# Nanobody mutations at an interface with *Pyrobaculum* 3-dehydroquinate dehydratase

Target, 3-dehydroquinate dehydratase from *Pyrobaculum*: MQSHGVLICGAVPVRKPADVYRALEAPVTCLELRLDYLEAGLAEVRPALEQSAVRKTVIFTVRRREEGGTWRGSEEERASLYLRLLELNPHYVDVEAEASIAGGIL

Starting nanobody, numbered sequentially along the chain: EVQLQESGGGLVQAGGSLRLSCAASGRTSSIFAVGWFRQAPGKEREFVAEILRLSGVTYYADSVKGRFTISRDNAKNTVYLQMNSLKPEDTAVYYCAALLFSGPTYGYWGQGTQVTVSS

Here is the predicted structure of the unmutated complex.
């Protein structure tokens, strides 16, 4: 019996494709994939991200430093990355409500 | 339209160094990132390194981390790949490619430059 529809997701720092594949084996149905940790190239991680969105409920997050993340790029670059991530048909993306880029994404 | 031209490839002994250059022309302000990729005979093209144009943030494949350095000179619209401690396994055709703000994938590619590392 579900009283209020809570979705609990495991948060995973993603540095390289192997981190996604390992997370997919975890006994959770929802994952938050933290892409602000990325060390591998964007093109290198893309196939793993596509697979994750097929296999589980996924949230893609590129968290900026002022919100406790490790994103090292510009806000313009972060917005562009979110637009690319949306093409992978995630269930959710996590964009800060007050961020200047939220309007361009939504 | 973006055009890319690689240079700097050649034959080098294992343990040696090479520096590749990727000169970009055309609508270079449209570039989100420049990447280096390589393709060895009989293998699929693989990612090597990438640099974001605005911030200069870099990413590397595990196989080259610590040995290769990607850098840029925005005034010259040129991206460099400094390759140190070269191994025979680094033998490949190296391509630079541009990822535009508007595109989902790398859409513009150079012609490639051969790097051959002899043992």
């Amino acid at each position: 019996m579900q009283s209020h529809g809570v979705l609990i997701c495991g948060a995973v720092p993603v540095r390289k494709p192997a981190d996604v594949y390992r997370a997919l084996e975890a006994p959770v149905t929802c994952l938050e994939l933290r892409l602000d940790y990325l060390e591998a190239g964007l093109a290198e991680v893309r196939p793993a991200l596509e697979q994750s969105a097929v296999r589980k409920t996924v949230i893609f997050t590129v968290r900026r430093r002022e919100e406790g993340g490790t994103w090292r790029g510009s806000e313009e670059e972060r917005a562009s990355l979110y637009l690319r991530l949306l093409e992978l048909n995630p269930h959710y993306v996590d964009v800060e409500a007050e961020a200047s880029i939220a309007g361009g994404i939504l | 339209e973006v055009q890319l031209q690689e240079s700097g490839g050649g034959l080098v002994q294992a343990g040696g160094s090479l520096r590749l250059s990727c000169a970009a022309s055309g609508r270079t302000s449209s570039i989100f990132a420049v990447g280096w990729f390589r393709q060895a005979p009989g293998k699929e093209r693989e990612f090597v390194a990438e640099i974001l144009r605005l911030s200069g943030v870099t990413y590397y494949a595990d196989s080259v981390k610590g040995r290769f350095t990607i850098s840029r000179d925005n005034a010259k619209n040129t991206v460099y790949l400094q390759m140190n401690s070269l191994k025979p396994e680094d033998t490949a055709v190296y391509y630079c490619a541009a990822l535009l703000f508007s595109g989902p994938t790398y859409g513009y590619w150079g012609q490639g430059t051969q790097v051959t590392v002899s043992s």

All structures, and all gains, losses and neutral effects described here, are computational estimates rather than measurements.

## Contacts with the target's helices

The first candidate carried Leu52→Asn in the binder's CDR2, where leucine lay against target Glu77. Introducing it sharply lowered the predicted affinity. No reliable binding pose emerged, perhaps because a small polar amide could not replace the leucine's nonpolar surface.

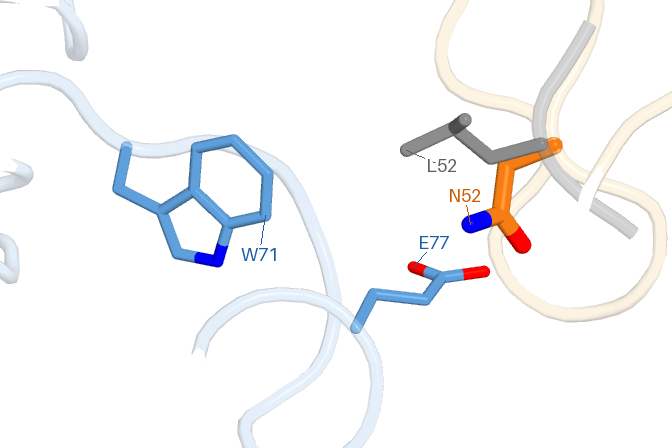
Leu52→Asn superposed on the baseline pose near target Trp71 and Glu77, with the old side chain gray, the new one orange and target residues blue. Here and below, any dashes link polar atoms that lie close in one sampled model; the text follows the consensus of the predictions, so the two can differ.

Leu52→Trp replaced the same leucine beside target Glu77. This candidate was predicted to be a better binder and became the baseline. Tryptophan kept the Glu77 contact and also reached target Leu42 and Trp71. The broad indole probably filled space that leucine had left open, outweighing the loss of contacts from binder Phe32 to target Arg84 and from binder Tyr60 and Lys65 to target Glu39.

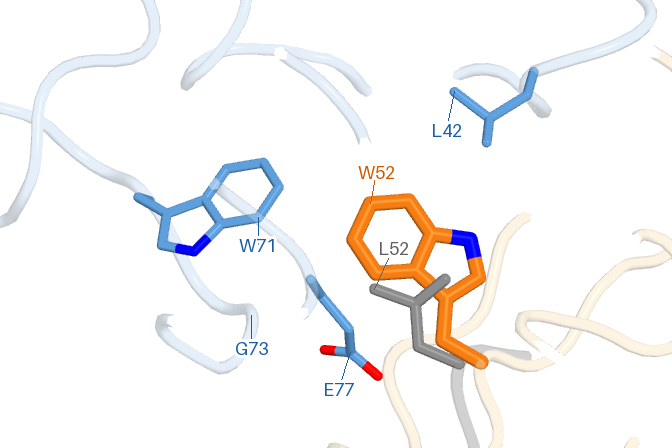
Leu52→Trp with target Leu42, Trp71, Gly73 and Glu77.

In CDR3, Leu99→Val shortened a side chain that rested on target Arg84. With this mutation, the complex was expected to be less stable. Valine touched target Leu42 instead. Binder Phe101 gained a backbone hydrogen bond to target Ser80, but Trp52 lost target Leu42 and Pro104 lost its backbone hydrogen bond to target Arg46, suggesting that the shorter, branched residue unsettled neighboring packing.

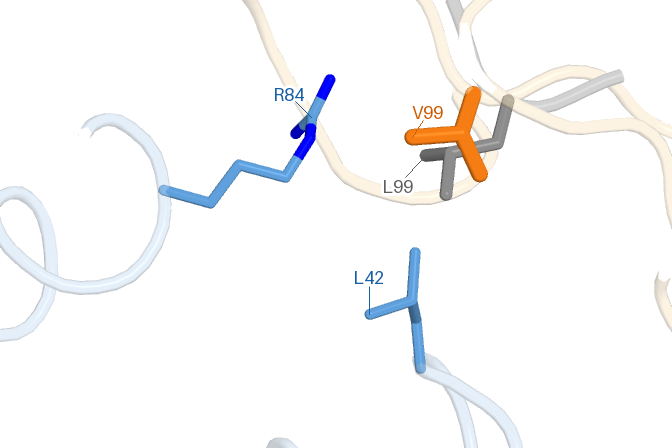
Leu99→Val with target Leu42 and Arg84.

## CDR2 beside the target's Leu38–Gly41 loop and Glu77

Tyr59→Leu removed a binder ring that lay along target Leu38, Glu39, Ala40 and Gly41. The candidate was predicted to bind far less strongly than the baseline. It could not be placed confidently on the target; leucine may have lacked the reach and polar tip suited to this loop.

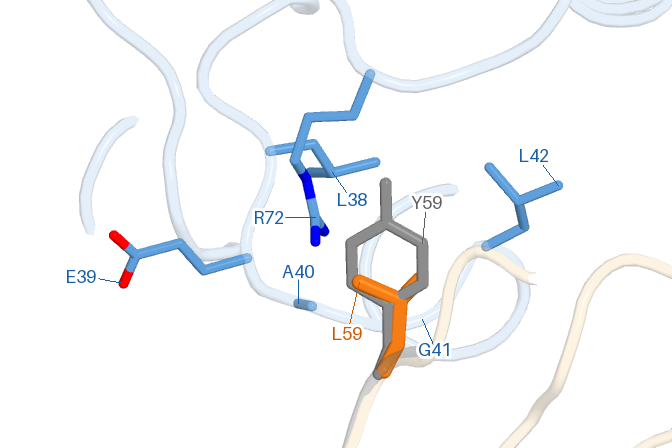
Leu52's successor design with Tyr59→Leu, superposed on the baseline pose near target Leu38–Leu42 and Arg72.

Leu54→Pro altered a binder residue that touched target Glu76 and Glu77 and hydrogen-bonded to Glu77 through its backbone. In the model, this greatly worsened binding. Proline retained only packing against Glu77, while binder Ser55 and Phe101 lost packing against target Gly73 and Ser80, respectively. Proline has no backbone NH and restricts loop shape, either of which could explain the missing bond.

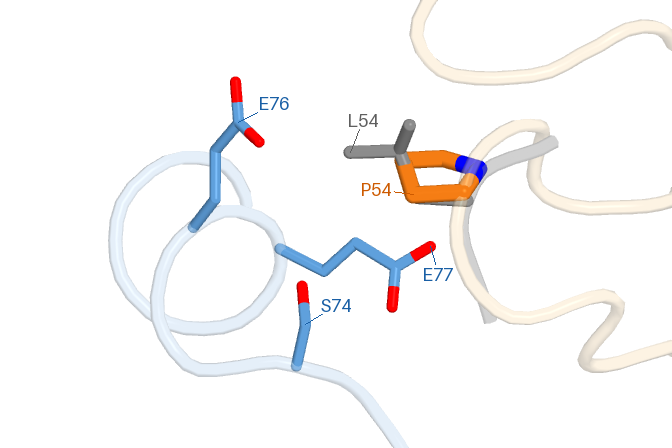
Leu54→Pro with target Ser74, Glu76 and Glu77.

Tyr59→Arg put a positive charge in place of the binder tyrosine spanning target Leu38–Gly41. It made the nanobody's predicted hold much weaker. Arginine touched only Ala40. Although binder Trp52 gained target Gly73, framework residues Phe37 and Phe47 lost their packing on target Ala43, Gly41 and Glu44. The broad guanidinium group may have fitted poorly and displaced this side of the interface.

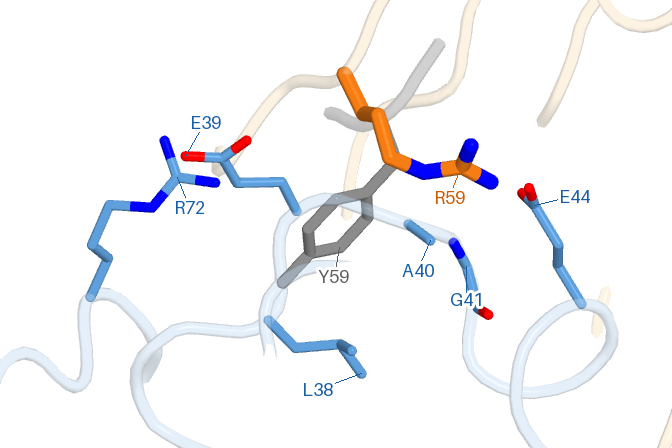
Tyr59→Arg with target Leu38–Gly41, Glu44 and Arg72.

## The CDR3 edge and the polar contacts of CDR2

Pro104→Asp changed a CDR3 residue whose backbone hydrogen-bonded to target Arg46. The mutation lowered the computed affinity. Aspartate kept that bond and added a salt bridge to Arg46, but it also sat near target Glu87. Repulsion from that acid, or the loss of proline's rigidity, may have outweighed the new ion pair.

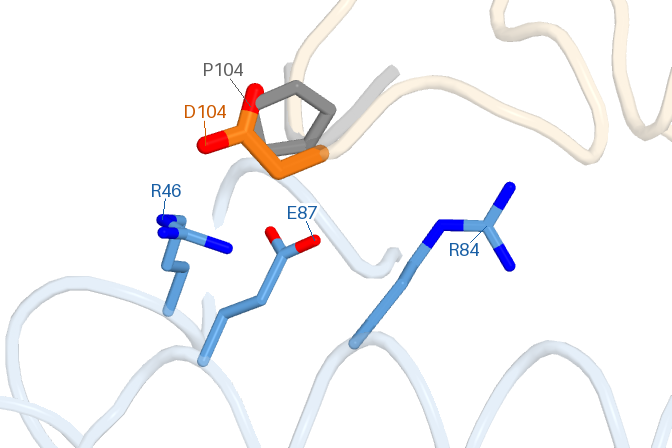
Pro104→Asp with target Arg46, Arg84 and Glu87.

Ser55→Arg enlarged a CDR2 residue that touched target Gly73 and hydrogen-bonded to target Glu77 through side chain and backbone. The prediction was for a much poorer binder. Arginine contacted Gly73, Ser74 and Glu77 and kept the backbone bond, but lost the side-chain bond and formed no salt bridge. A well-placed hydroxyl apparently mattered more than an opposite charge nearby.

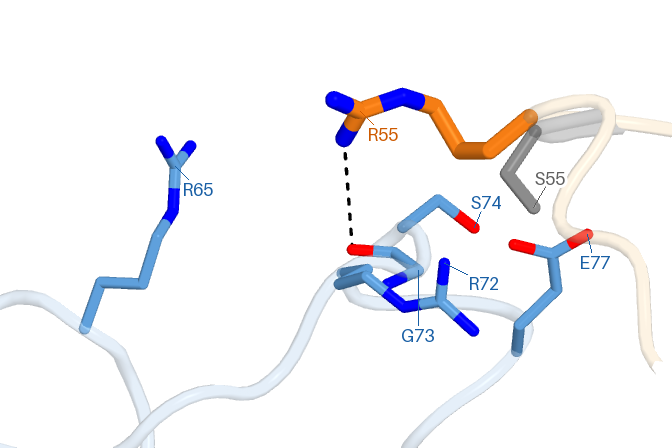
Ser55→Arg with target Arg65, Arg72, Gly73, Ser74 and Glu77.

Glu50→Lys reversed the charge of a CDR2 side chain that hydrogen-bonded to the backbone of target Leu42. The resulting complex was expected to be far less stable. No dependable pose was found. Glutamate probably accepted its bond from a backbone NH, a role that lysine's ammonium group cannot fill.

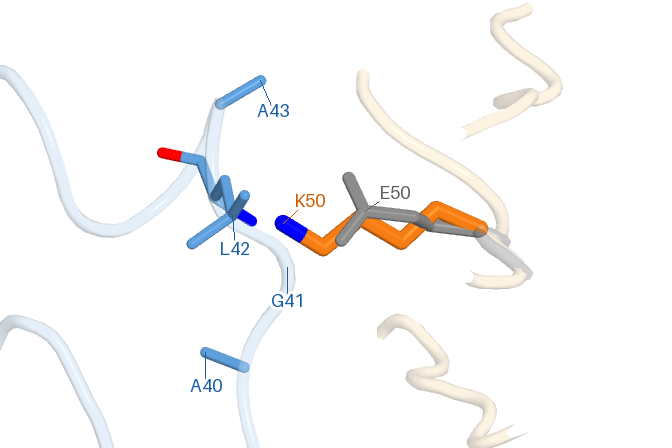
Glu50→Lys superposed on the baseline pose near target Ala40–Ala43.

Glu50→Arg substituted a larger base for the same partner of the target's Leu42 backbone. Modelled binding was much weaker than that of the baseline. The pose was again uncertain, consistent with a site that needed a hydrogen-bond acceptor where arginine offered donors.

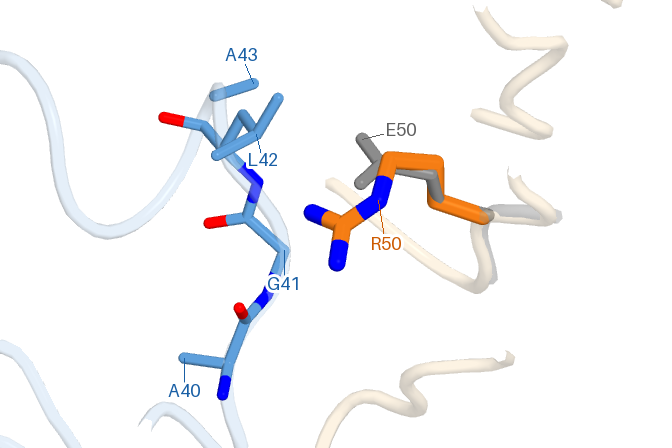
Glu50→Arg superposed on the baseline pose near target Ala40–Ala43.

Thr105→Gln lengthened a CDR3 side chain that leaned on target Arg46. It left predicted binding essentially unchanged, and the baseline was retained. Glutamine made no persistent target contact, while binder Phe32 regained target Arg84 and Phe101 gained a backbone hydrogen bond to target Ser80. The threonine contact was presumably minor, or was offset by these gains.

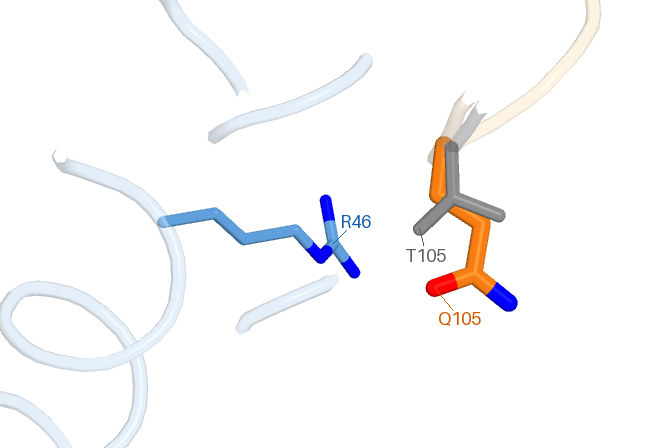
Thr105→Gln with target Arg46.

Ser55→Asn exchanged the binder hydroxyl bonded to target Glu77, next to Gly73, for an amide. This candidate was computed to hold the target far less tightly. It had no well-defined pose. Although asparagine can donate hydrogen bonds, its greater size may have spoiled the geometry that serine achieved.

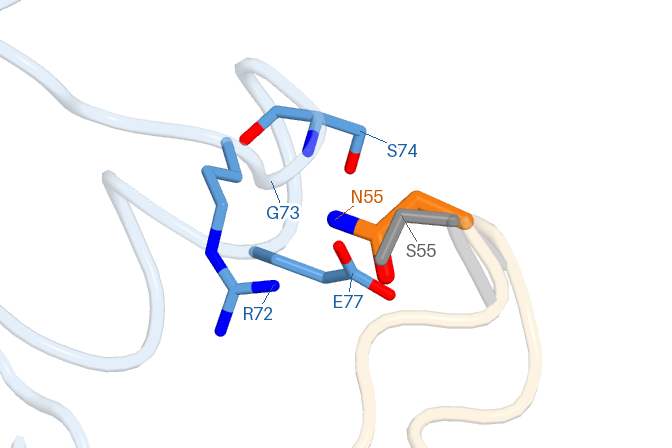
Ser55→Asn superposed on the baseline pose near target Arg72–Ser74 and Glu77.

Ser55→Glu placed an acid where the binder's serine met target Gly73 and Glu77. Introducing it caused a large drop in predicted affinity. The model settled on no convincing arrangement. Like the other replacements, glutamate was probably too large, and it would also have brought negative charge toward Glu77.

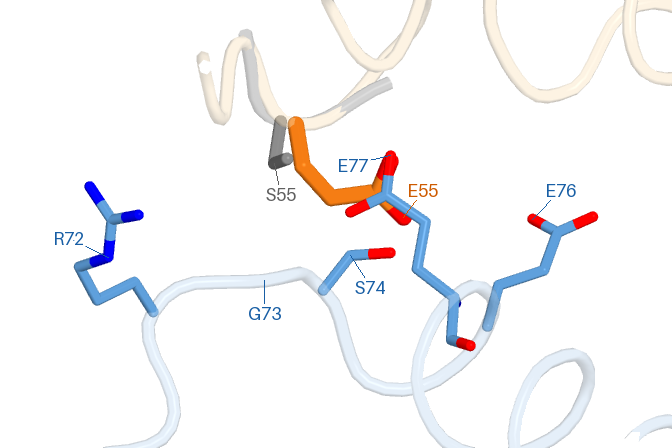
Ser55→Glu superposed on the baseline pose near target Arg72–Ser74, Glu76 and Glu77.

Glu50→Ala truncated the binder side chain bonded to the backbone of target Leu42. The candidate was predicted to be a far worse binder. It too lacked a reliable pose. Because alanine added neither bulk nor positive charge, the result suggested that the glutamate itself was needed.

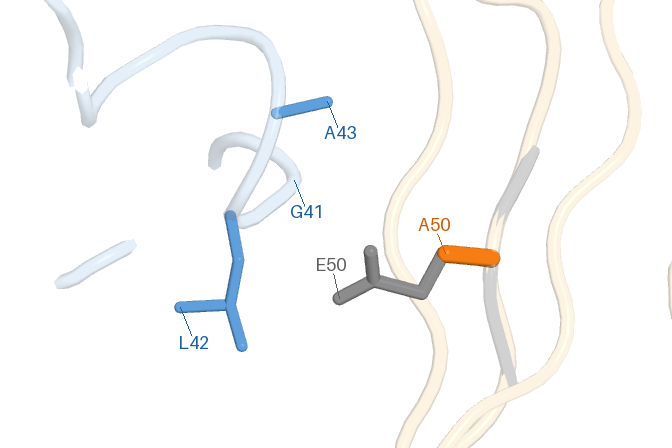
Glu50→Ala superposed on the baseline pose near target Gly41–Ala43.

## CDR2 against the target's loops

Tyr59→Lys replaced the binder ring along target Leu38–Gly41 with a flexible amine. The complex was expected to be more stable, and this candidate, which retained Trp52, became the baseline. Lysine hydrogen-bonded to the Leu38 backbone and packed along Glu39, Ala40 and Gly41, despite the like charge of nearby target Arg72. Binder Phe32 also regained target Arg84, and Trp52 gained target Gly73. Given the arginine result, charge alone was an unlikely explanation; the slender chain probably followed the loop and delivered its amine to a backbone carbonyl.

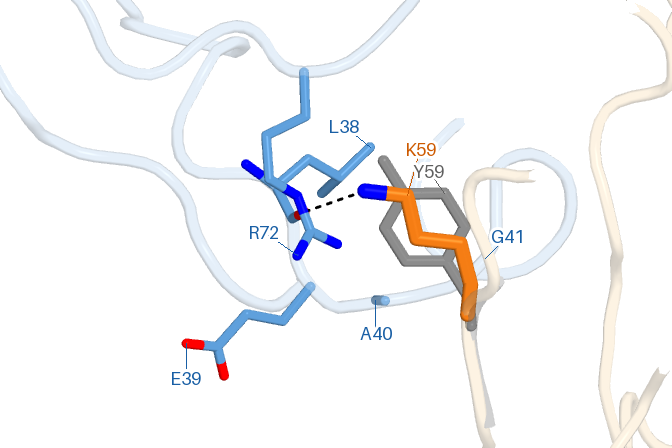
Tyr59→Lys with target Leu38–Gly41 and Arg72.

Val57→Thr exchanged a methyl for a hydroxyl in a binder residue resting on target Arg72. The candidate was predicted to bind much less strongly than the new baseline. No trustworthy pose was obtained. The site may have needed a nonpolar surface, although the contacts did not explain so large an effect.

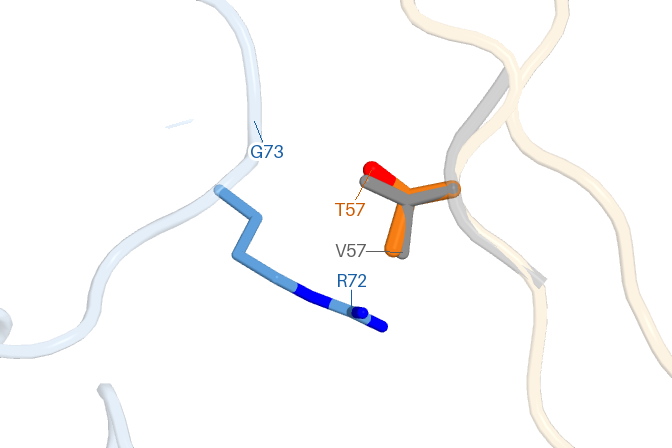
Val57→Thr superposed on the baseline pose near target Arg72 and Gly73.

Leu54→Lys added a positive charge to the binder position touching target Glu76 and Glu77. Modelled binding stayed about the same, and the mutation was not carried forward. Lysine formed a salt bridge with Glu76 and preserved the packing and backbone bond to Glu77. Taken with the proline result, this suggested that the backbone mattered more here than the side chain.

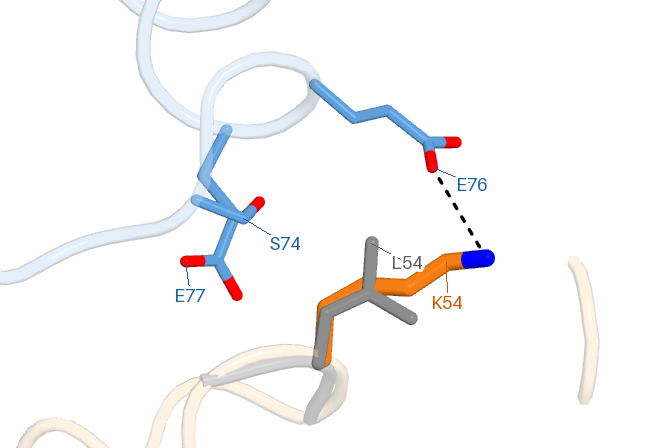
Leu54→Lys with target Ser74, Glu76 and Glu77.

Glu50→Asp shortened the binder acid that touched target Gly41 and bonded to the Leu42 backbone. It greatly loosened the predicted hold on the target. Aspartate only grazed Leu42. Its charge was unchanged, so the carboxylate probably needed glutamate's extra methylene to reach the backbone.

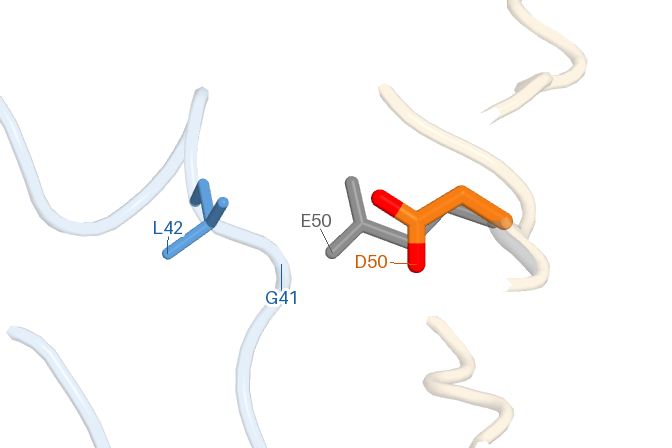
Glu50→Asp with target Gly41 and Leu42.

## The interface as a whole

The best design combined Leu52→Trp and Tyr59→Lys. It was predicted to bind far better than the starting nanobody, with moderate confidence in the modelled interface.

Final nanobody: EVQLQESGGGLVQAGGSLRLSCAASGRTSSIFAVGWFRQAPGKEREFVAEIWRLSGVTKYADSVKGRFTISRDNAKNTVYLQMNSLKPEDTAVYYCAALLFSGPTYGYWGQGTQVTVSS

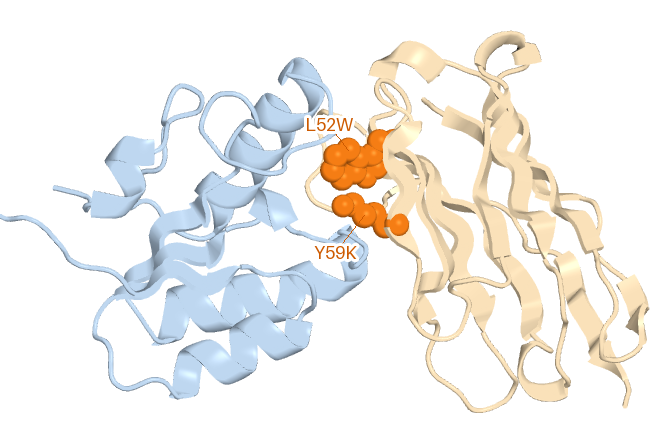
The final complex, with the target pale blue, the binder pale orange and side chains that differ from the start shown as orange spheres.

The predictions favored an interface centered on the binder's CDR2. They called for a large aromatic at position 52, against target Leu42, Trp71, Gly73 and Glu77, and for lysine at 59, bonding to the target's Leu38 backbone, with tyrosine the next best. Position 50 needed glutamate's full reach to the target's Leu42 backbone, 55 a small hydroxyl for target Glu77, and 57 nonpolar valine against target Arg72. Position 54 accepted leucine or lysine, each preserving the backbone bond to target Glu77.

In CDR3, the predictions favored Leu99 against target Arg84 and Pro104 beside target Arg46, while position 105 tolerated glutamine. Binder Phe32, Phe37, Phe47, Phe101 and Tyr106 supplied further aromatic packing, and Asp62 and Lys65 paired with target Lys16 and Glu39, but none of these was varied.

The predictions argued against shorter or basic residues at binder position 50, larger ones at 55, asparagine at 52, proline at 54, threonine at 57, leucine or arginine at 59, valine at 99 and aspartate at 104. Added salt bridges brought no predicted gain; close packing and well-placed hydrogen bonds appeared to matter more to this target.